Client: The target is a DUF2969 domain-containing protein, possibly just one domain of it: MARKKKEEEISIIAGKNDSDTVTELEVLAKDQKIGEVLRGEEDRHYQVVYENGRKGTAVSIEDAVRSIIAEYNLHK

The starting design is a 90-residue minibinder: NVEEEFEAILEIMRAKMEEAAEESKESVKIYYQIFPIILGKAFLKEVRKIREELGGEEAEKEIKEVEKIKKRIEREFKEFYEEILKKIKQ

Modelled complex:
């Protein structure tokens, strides 16, 4: 009876350029970067960068982070 | 005003965390990690606005009041998170 769901600890770290107007967040699993959430001052949406370098978009930080984790779980 | 803005953020994140609780404990924890980031950005935006509109000691006094609101909102979300976790462990 194998445990299918072995949850890994997820961390979210603000990057050097993160501020009130600029978003730069790193998402880590077991200290490994699995994605980034980016948005510049003039952007309307967040750019999502997945572990494999694929890019997407999100309307909120939470949606971006959740999609990064979902992508990571699909390919680990 | 600032208090209404921070309380709106709190209400939205509480609702999202409740939805996440139906999925998994890990989803709930993710919202707990995201919340201080979102609230922190709203706080820094208010700090910048206050400093642009007011000077020196007046700005710092106002910022301290906003910081008190932020800390209260953070405490309320942490308490909600702990309640949600207790429900899941049952």
């Amino acid at each position: 009876m194998a445990r299918k769901k072995k949850e890994e600890e997820i961390s979210i770290i603000a990057g050097k350029n993160d501020s009130d107007t600029v978003t730069e967040l790193e998402v880590l699993a077991k200290d490994q970067k699995i994605g980034e959430v980016l948005r510049g001052e003039e952007d309307r949406h967040y750019q999502v960068v997945y572990e494999n370098g694929r890019k997407g978009t999100a309307v909120s930080i939470e949606d971006a982070v959740r999609s990064i984790i979902a992508e990571y779980n699909l390919h680990k | 005003n600032v208090e209404e803005e921070f309380e709106a953020i709190l209400e939205i994140m509480r609702a999202k965390m409740e939805e996440a609780a139906e999925e998994s404990k890990e989803s709930v924890k993710i919202y707990y990690q995201i919340f201080p980031i979102i609230l922190g950005k709203a706080f820094l935006k208010e700090v910048r606005k206050i400093r642009e509109e007011l000077g020196g000691e007046e700005a710092e006094k106002e910022i301290k009041e906003v910081e008190k609101i932020k800390k209260r909102i953070e405490r309320e979300f942490k308490e909600f998170y702990e309640e949600i976790l207790k429900k899941i462990k049952q």

How does it sit on the target?

Consultant: All structures and binding outcomes here are computed predictions rather than measurements. The binder docks mainly through its second helix, where Ile30, Ile34 and Ile37 cover the target's Ile12, Leu25, Val65 and Ile69, and Gln33 hydrogen-bonds to the backbone of a target strand. Further along, the binder's Lys41 and Arg48 pair with Asp18 and Asp20 in a target loop. From its first helix, Lys16 and Glu23 form salt bridges with the target's Glu62 and Arg66.

Client: Call the best design so far the parent, and compare each variant with it. Does M13W favour or disfavour binding?

Consultant: It is predicted to favour binding. Met13, in the binder's first helix, only grazes the target's Glu62, whereas tryptophan rests against it. The broad ring probably fills space that methionine leaves open. This variant becomes the parent.

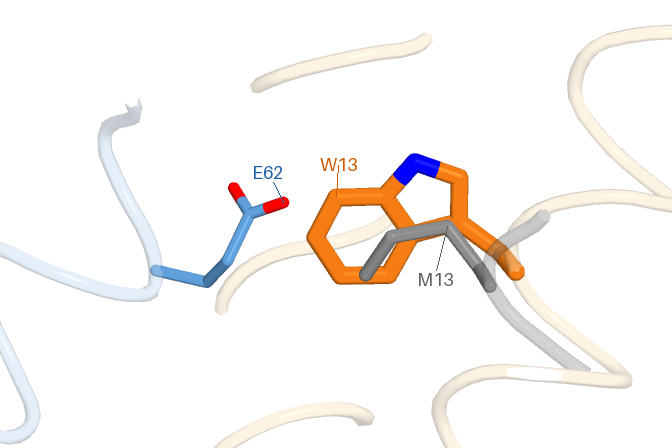
M13W beside the target's Glu62, with the old side chain in gray, the new one in orange and target residues in blue. Each close-up shows one of several predicted models, with close polar atoms joined by dashes; a bond that most other predictions lack is treated as absent in the text.

Client: Is the I37R variant the better binder?

Consultant: No, it is predicted to be worse. The binder's Ile37 lies against the target's strand residues Ile12 and Leu25. Arginine keeps only Leu25, and the binder's Gln33 loses its hydrogen bond to the target's Ile12 backbone. A long, charged side chain seems ill suited to this nonpolar patch, so Ile37 stays.

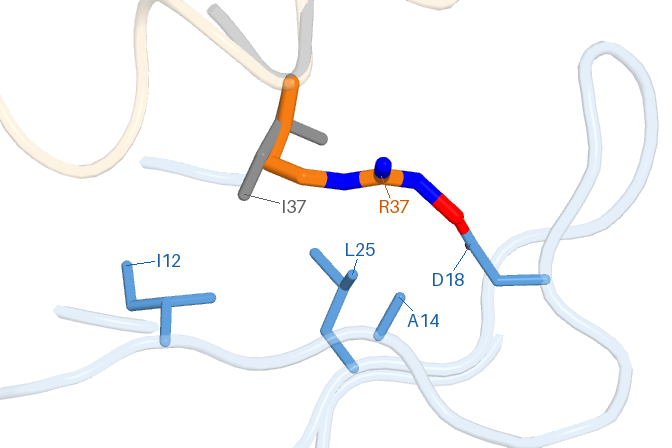
I37R with the target's Ile12, Asp18 and Leu25.

Client: How do Q33H and I34Q together affect the bound state?

Consultant: It is predicted to be greatly destabilised. In the parent, Gln33 bonds to the backbone of the target's Ile10 and Ile12, while Ile34 nestles among the target's Ile12, Glu62 and Val65. The variant has no reliable docked arrangement, so its contacts are unknown. Disrupted hydrogen bonds or a polar amide in a greasy site could each be responsible. Neither swap is kept.

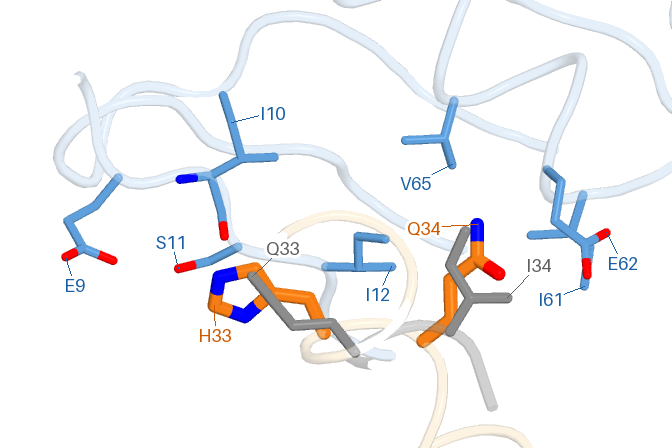
Q33H and I34Q with the target's Ile10, Ile12, Glu62 and Val65.

Client: What do I34Y and Q90D do to affinity?

Consultant: Predicted affinity falls sharply, and again the binder cannot be placed with confidence. Gln90, at the binder's end, has no lasting contact with the target, so suspicion falls on position 34, where tyrosine may be too bulky for the space isoleucine occupies. The pair cannot prove that, and both swaps are dropped.

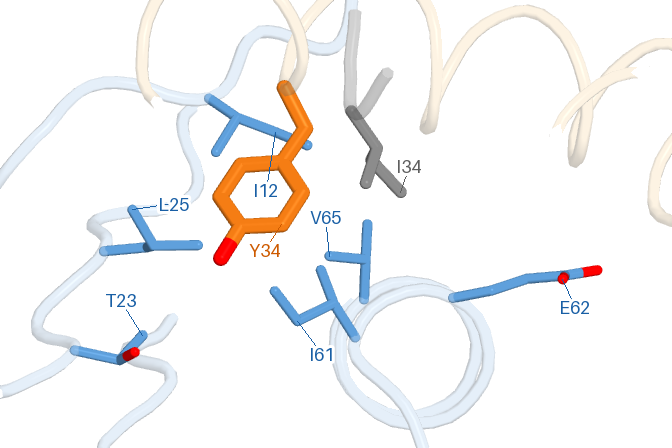
I34Y with the target's Ile12, Ile61, Glu62 and Val65.

Client: What would you expect from Y31F with R48P?

Consultant: Expect much weaker binding. Phenylalanine lies against the target's Glu62 and Arg66 but lacks the hydroxyl that the binder's Tyr31 uses to hydrogen-bond with Arg66. Proline gives up the salt bridge to the target's Asp20 and may also distort the binder's second helix. Their shares of the loss cannot be separated, and the parent stands.

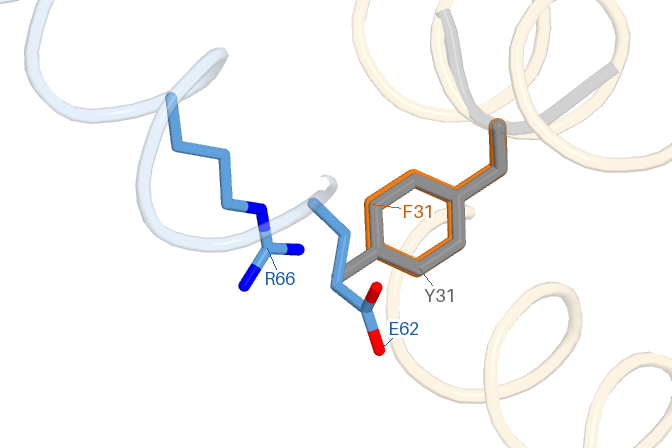
Y31F with the target's Glu62 and Arg66.

Client: What consequence does R48E have on its own?

Consultant: Binding is predicted to weaken. The salt bridge to the target's Asp20 gives way to two neighbouring negative charges, which presumably repel. The binder keeps Arg48.

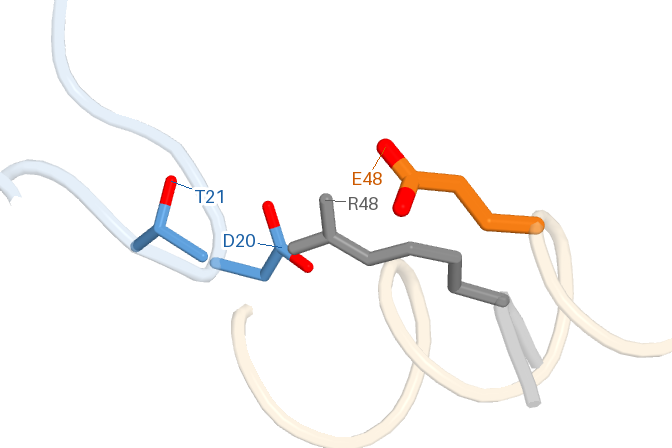
R48E with the target's Asp20 and Thr21.

Client: Does R48L favour binding or disfavour it?

Consultant: The prediction is that it disfavours binding. Leucine makes only glancing contact with the target's Asp20. Since a neutral residue also loses ground, avoiding repulsion is apparently not enough, and the salt bridge itself seems valuable. The parent is unchanged.

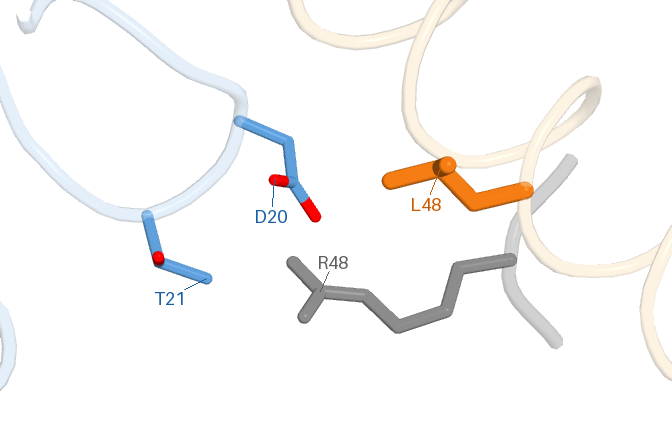
R48L with the target's Asp20 and Thr21.

Client: Is I34S predicted to bind better than the parent?

Consultant: No, it is predicted to be far worse, with no dependable placement on the target. Small, polar serine probably cannot replace isoleucine's packing against the target's Ile12, Glu62 and Val65. This swap isolates position 34 and, alongside the glutamine and tyrosine variants, suggests a need for a medium-sized hydrophobic side chain. The binder keeps Ile34.

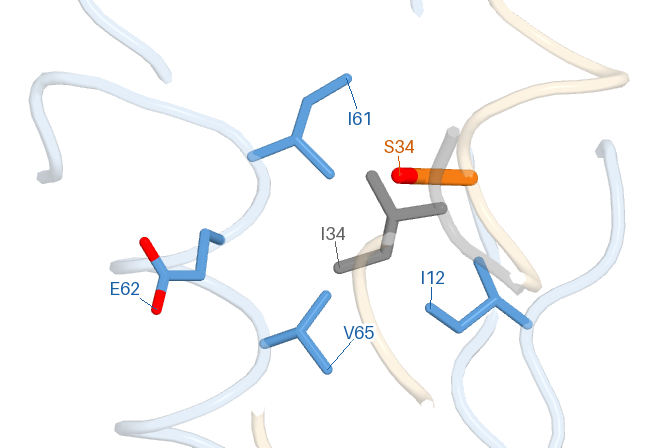
I34S with the target's Ile12, Ile61, Glu62 and Val65.

Client: How would you characterise the impact of E26Y and S27M on the bound state?

Consultant: The modelled bound state is greatly stabilised. Both positions lie early in the binder's second helix. Glu26 puts a negative charge near the target's Glu7; tyrosine removes that charge, settles against the target's Glu7 and Ile10, and hydrogen-bonds to the backbone of its Glu8. The binder's Ser27 has no consistent partner, while methionine reaches the target's Arg66. Relieved repulsion and added packing may both help, though neither swap can take sole credit. This variant becomes the parent.

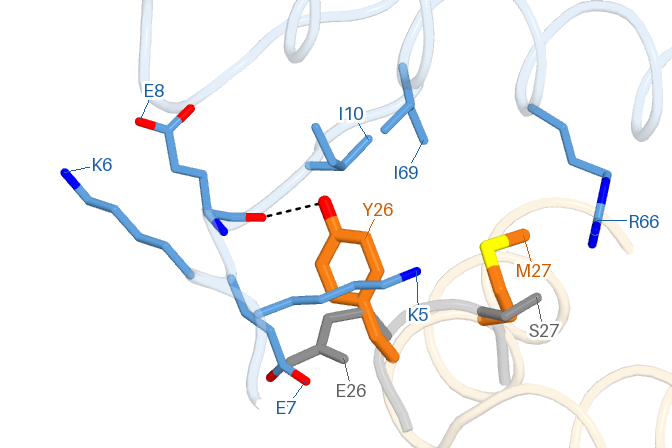
E26Y and S27M with the target's Glu7, Glu8, Ile10 and Arg66.

Client: Evaluate the effect of R14K and I30V on affinity.

Consultant: There is no discernible effect on predicted affinity. Position 14, in the binder's first helix, does not engage the target with either side chain. Valine at 30 is one carbon smaller than isoleucine but still meets the target's Ile10 and Ile69, and the binder's Tyr26 gains contact with that Ile69. Neither swap is carried forward.

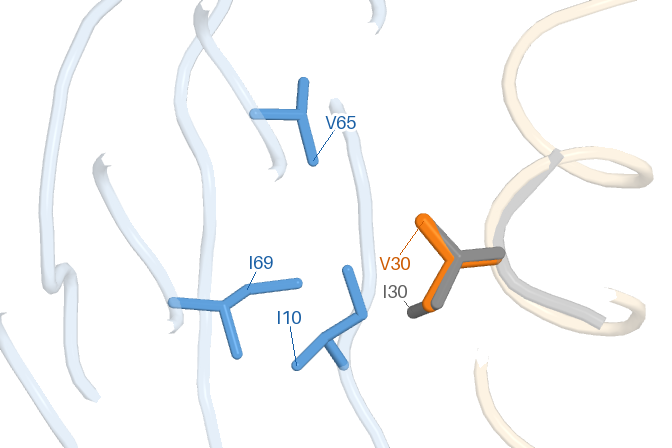
I30V with the target's Ile10, Val65 and Ile69.

Client: What should I expect from K45N with K78L?

Consultant: Expect roughly unchanged binding. Lysine and asparagine at binder position 45 both merely brush the target's Asp20, and position 78, in the third helix, makes no sustained contact either way. Both seem peripheral to binding, and the parent stays.

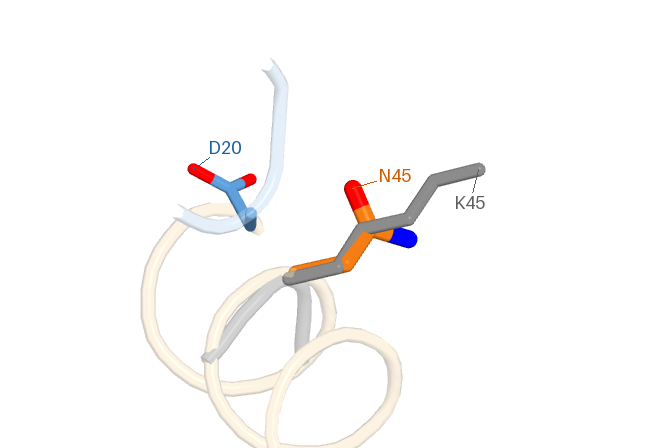
K45N with the target's Asp20.

Client: What does Y31N mean for binding?

Consultant: Predicted binding becomes much weaker. The binder's Tyr31 lies against the target's Glu62 and Arg66 and hydrogen-bonds to the latter, while asparagine scarcely reaches Glu62. The binder's Trp13, Ile34 and Ile37 also lose contact with the target's Glu62, Val65 and Ile12 respectively, and new contacts elsewhere do not compensate. The ring may help seat the whole interface, so Tyr31 is retained.

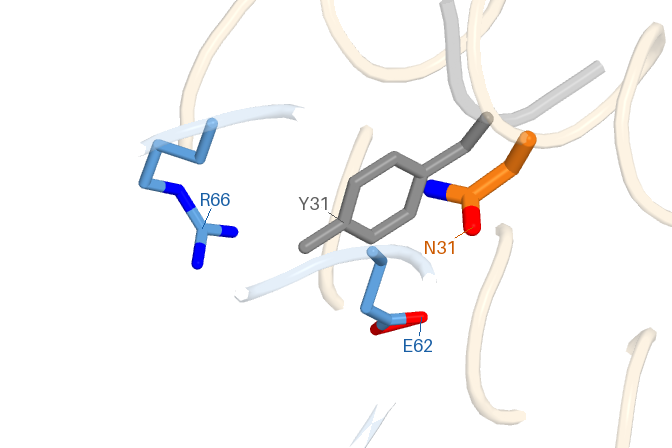
Y31N with the target's Glu62 and Arg66.

Client: Does Y26R work for or against binding?

Consultant: It is predicted to work against it. Arginine still lies along the target's Glu7 and Ile10, but the hydrogen bond to the target's Glu8 backbone disappears. A positive charge looks attractive beside a glutamate, yet no salt bridge appears. Tyrosine's ring and hydrogen bond apparently offer more, and the binder keeps Tyr26.

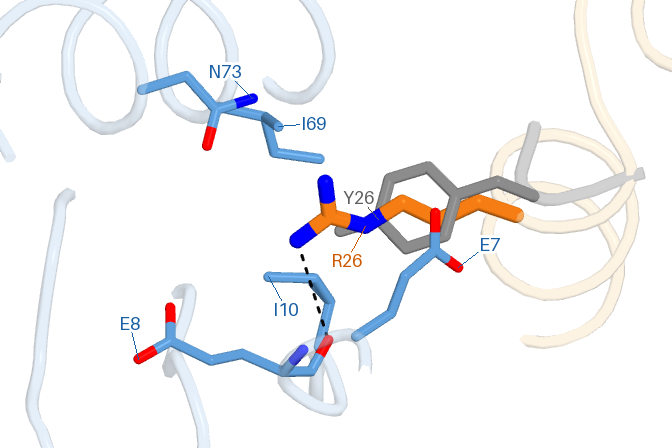
Y26R with the target's Glu7, Glu8 and Ile10.

Client: Is the variant with E23H and I30T the better binder?

Consultant: No, it is predicted to be far worse. Histidine loses the salt bridge from the binder's Glu23 to the target's Arg66. Threonine only skims the target's Val65 and Ile69, where isoleucine sits against Ile10 and Ile69. The binder's Tyr26 also loses its hydrogen bond, and its Lys16 and Tyr31 lose some packing. Threonine is about the size of the tolerated valine, so polarity may matter, but the lost salt bridge confounds that reading. Both swaps are dropped.

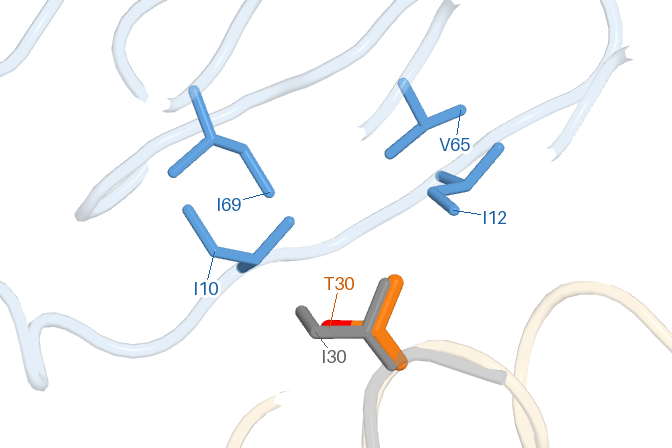
I30T with the target's Ile10, Val65 and Ile69.

Client: What is the impact of I37E on the bound state?

Consultant: The computed bound state is strongly destabilised. Glutamate keeps contact with the target's Leu25, loses its Ile12, and brings a negative charge close to its Asp18. Both charges fare poorly at this position, which suggests a preference for nonpolar packing, with repulsion a likely extra cost here. The binder keeps Ile37.

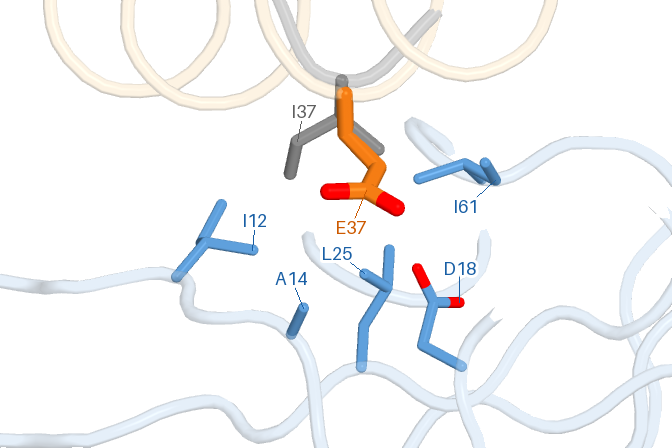
I37E with the target's Ile12, Asp18 and Leu25.

Client: How does affinity respond to E23I with Y31F?

Consultant: Predicted affinity decreases. Each swap removes a polar link to the target's Arg66: isoleucine cannot make the salt bridge and hardly reaches it, while phenylalanine preserves the ring's packing but not the hydrogen bond. That arginine seems to favour polar partners, though which loss matters more is unresolved. The parent stands.

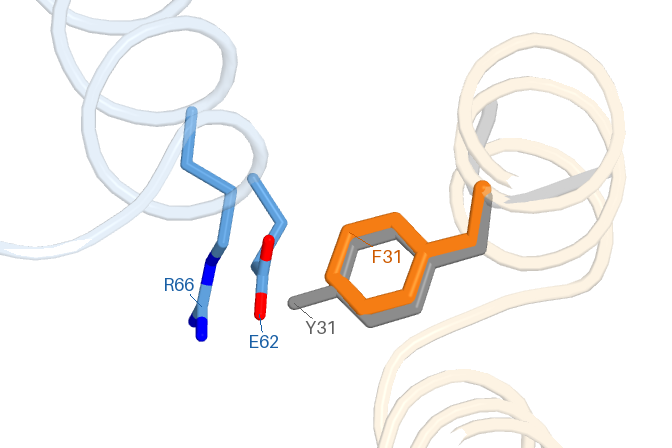
Y31F with the target's Glu62 and Arg66.

Client: What would you expect from I30V alone?

Consultant: Expect about the same binding. As in the variant with R14K, valine maintains contact with the target's Ile10 and Ile69, and the binder's Tyr26 picks up that Ile69. Either branched hydrophobic residue appears to serve, and the parent keeps Ile30.

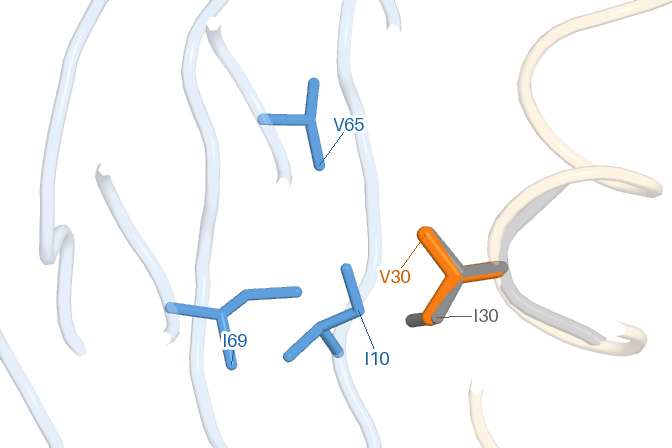
I30V with the target's Ile10, Val65 and Ile69.

Client: Which design comes out best overall?

Consultant: The one carrying M13W, E26Y and S27M. It is predicted to bind far better than the start, with a confidently modelled interface. Its sequence is: NVEEEFEAILEIWRAKMEEAAEESKYMVKIYYQIFPIILGKAFLKEVRKIREELGGEEAEKEIKEVEKIKKRIEREFKEFYEEILKKIKQ

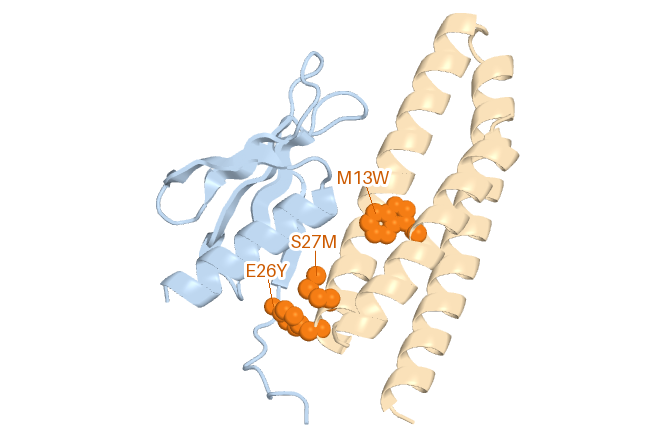
The whole final complex, with the target in pale blue, the binder in pale orange and the side chains changed by M13W, E26Y and S27M as orange spheres.

Client: What does this target want from a binder?

Consultant: The predictions favour a helix with a hydrophobic centre: isoleucine or valine at binder position 30 and isoleucine at 34 and 37, covering the target's Ile10, Ile12, Leu25, Val65 and Ile69. Around that centre they favour large side chains, with the binder's Trp13 on the target's Glu62, Tyr31 on its Glu62 and Arg66, and Tyr26 along its Glu7, Glu8 and Ile10. The binder's Met27 adds packing, though its separate worth is unknown.

They also favour complementary charges, most clearly the binder's Arg48 opposite the target's Asp20, and probably Glu23 opposite the target's Arg66. The best design retains the salt bridges of its Lys16 and Lys41 and the hydrogen bonds from its Gln33 to the target's backbone, although no variant isolates these.

The predictions argue against charge at binder position 37, a small polar residue at 34, losing the ring at 31, arginine in place of Tyr26, and an acidic or neutral replacement for Arg48. Less certainly, because the evidence comes from paired swaps, they also disfavour extra bulk at 34, polarity at 30 and proline within the binding helix.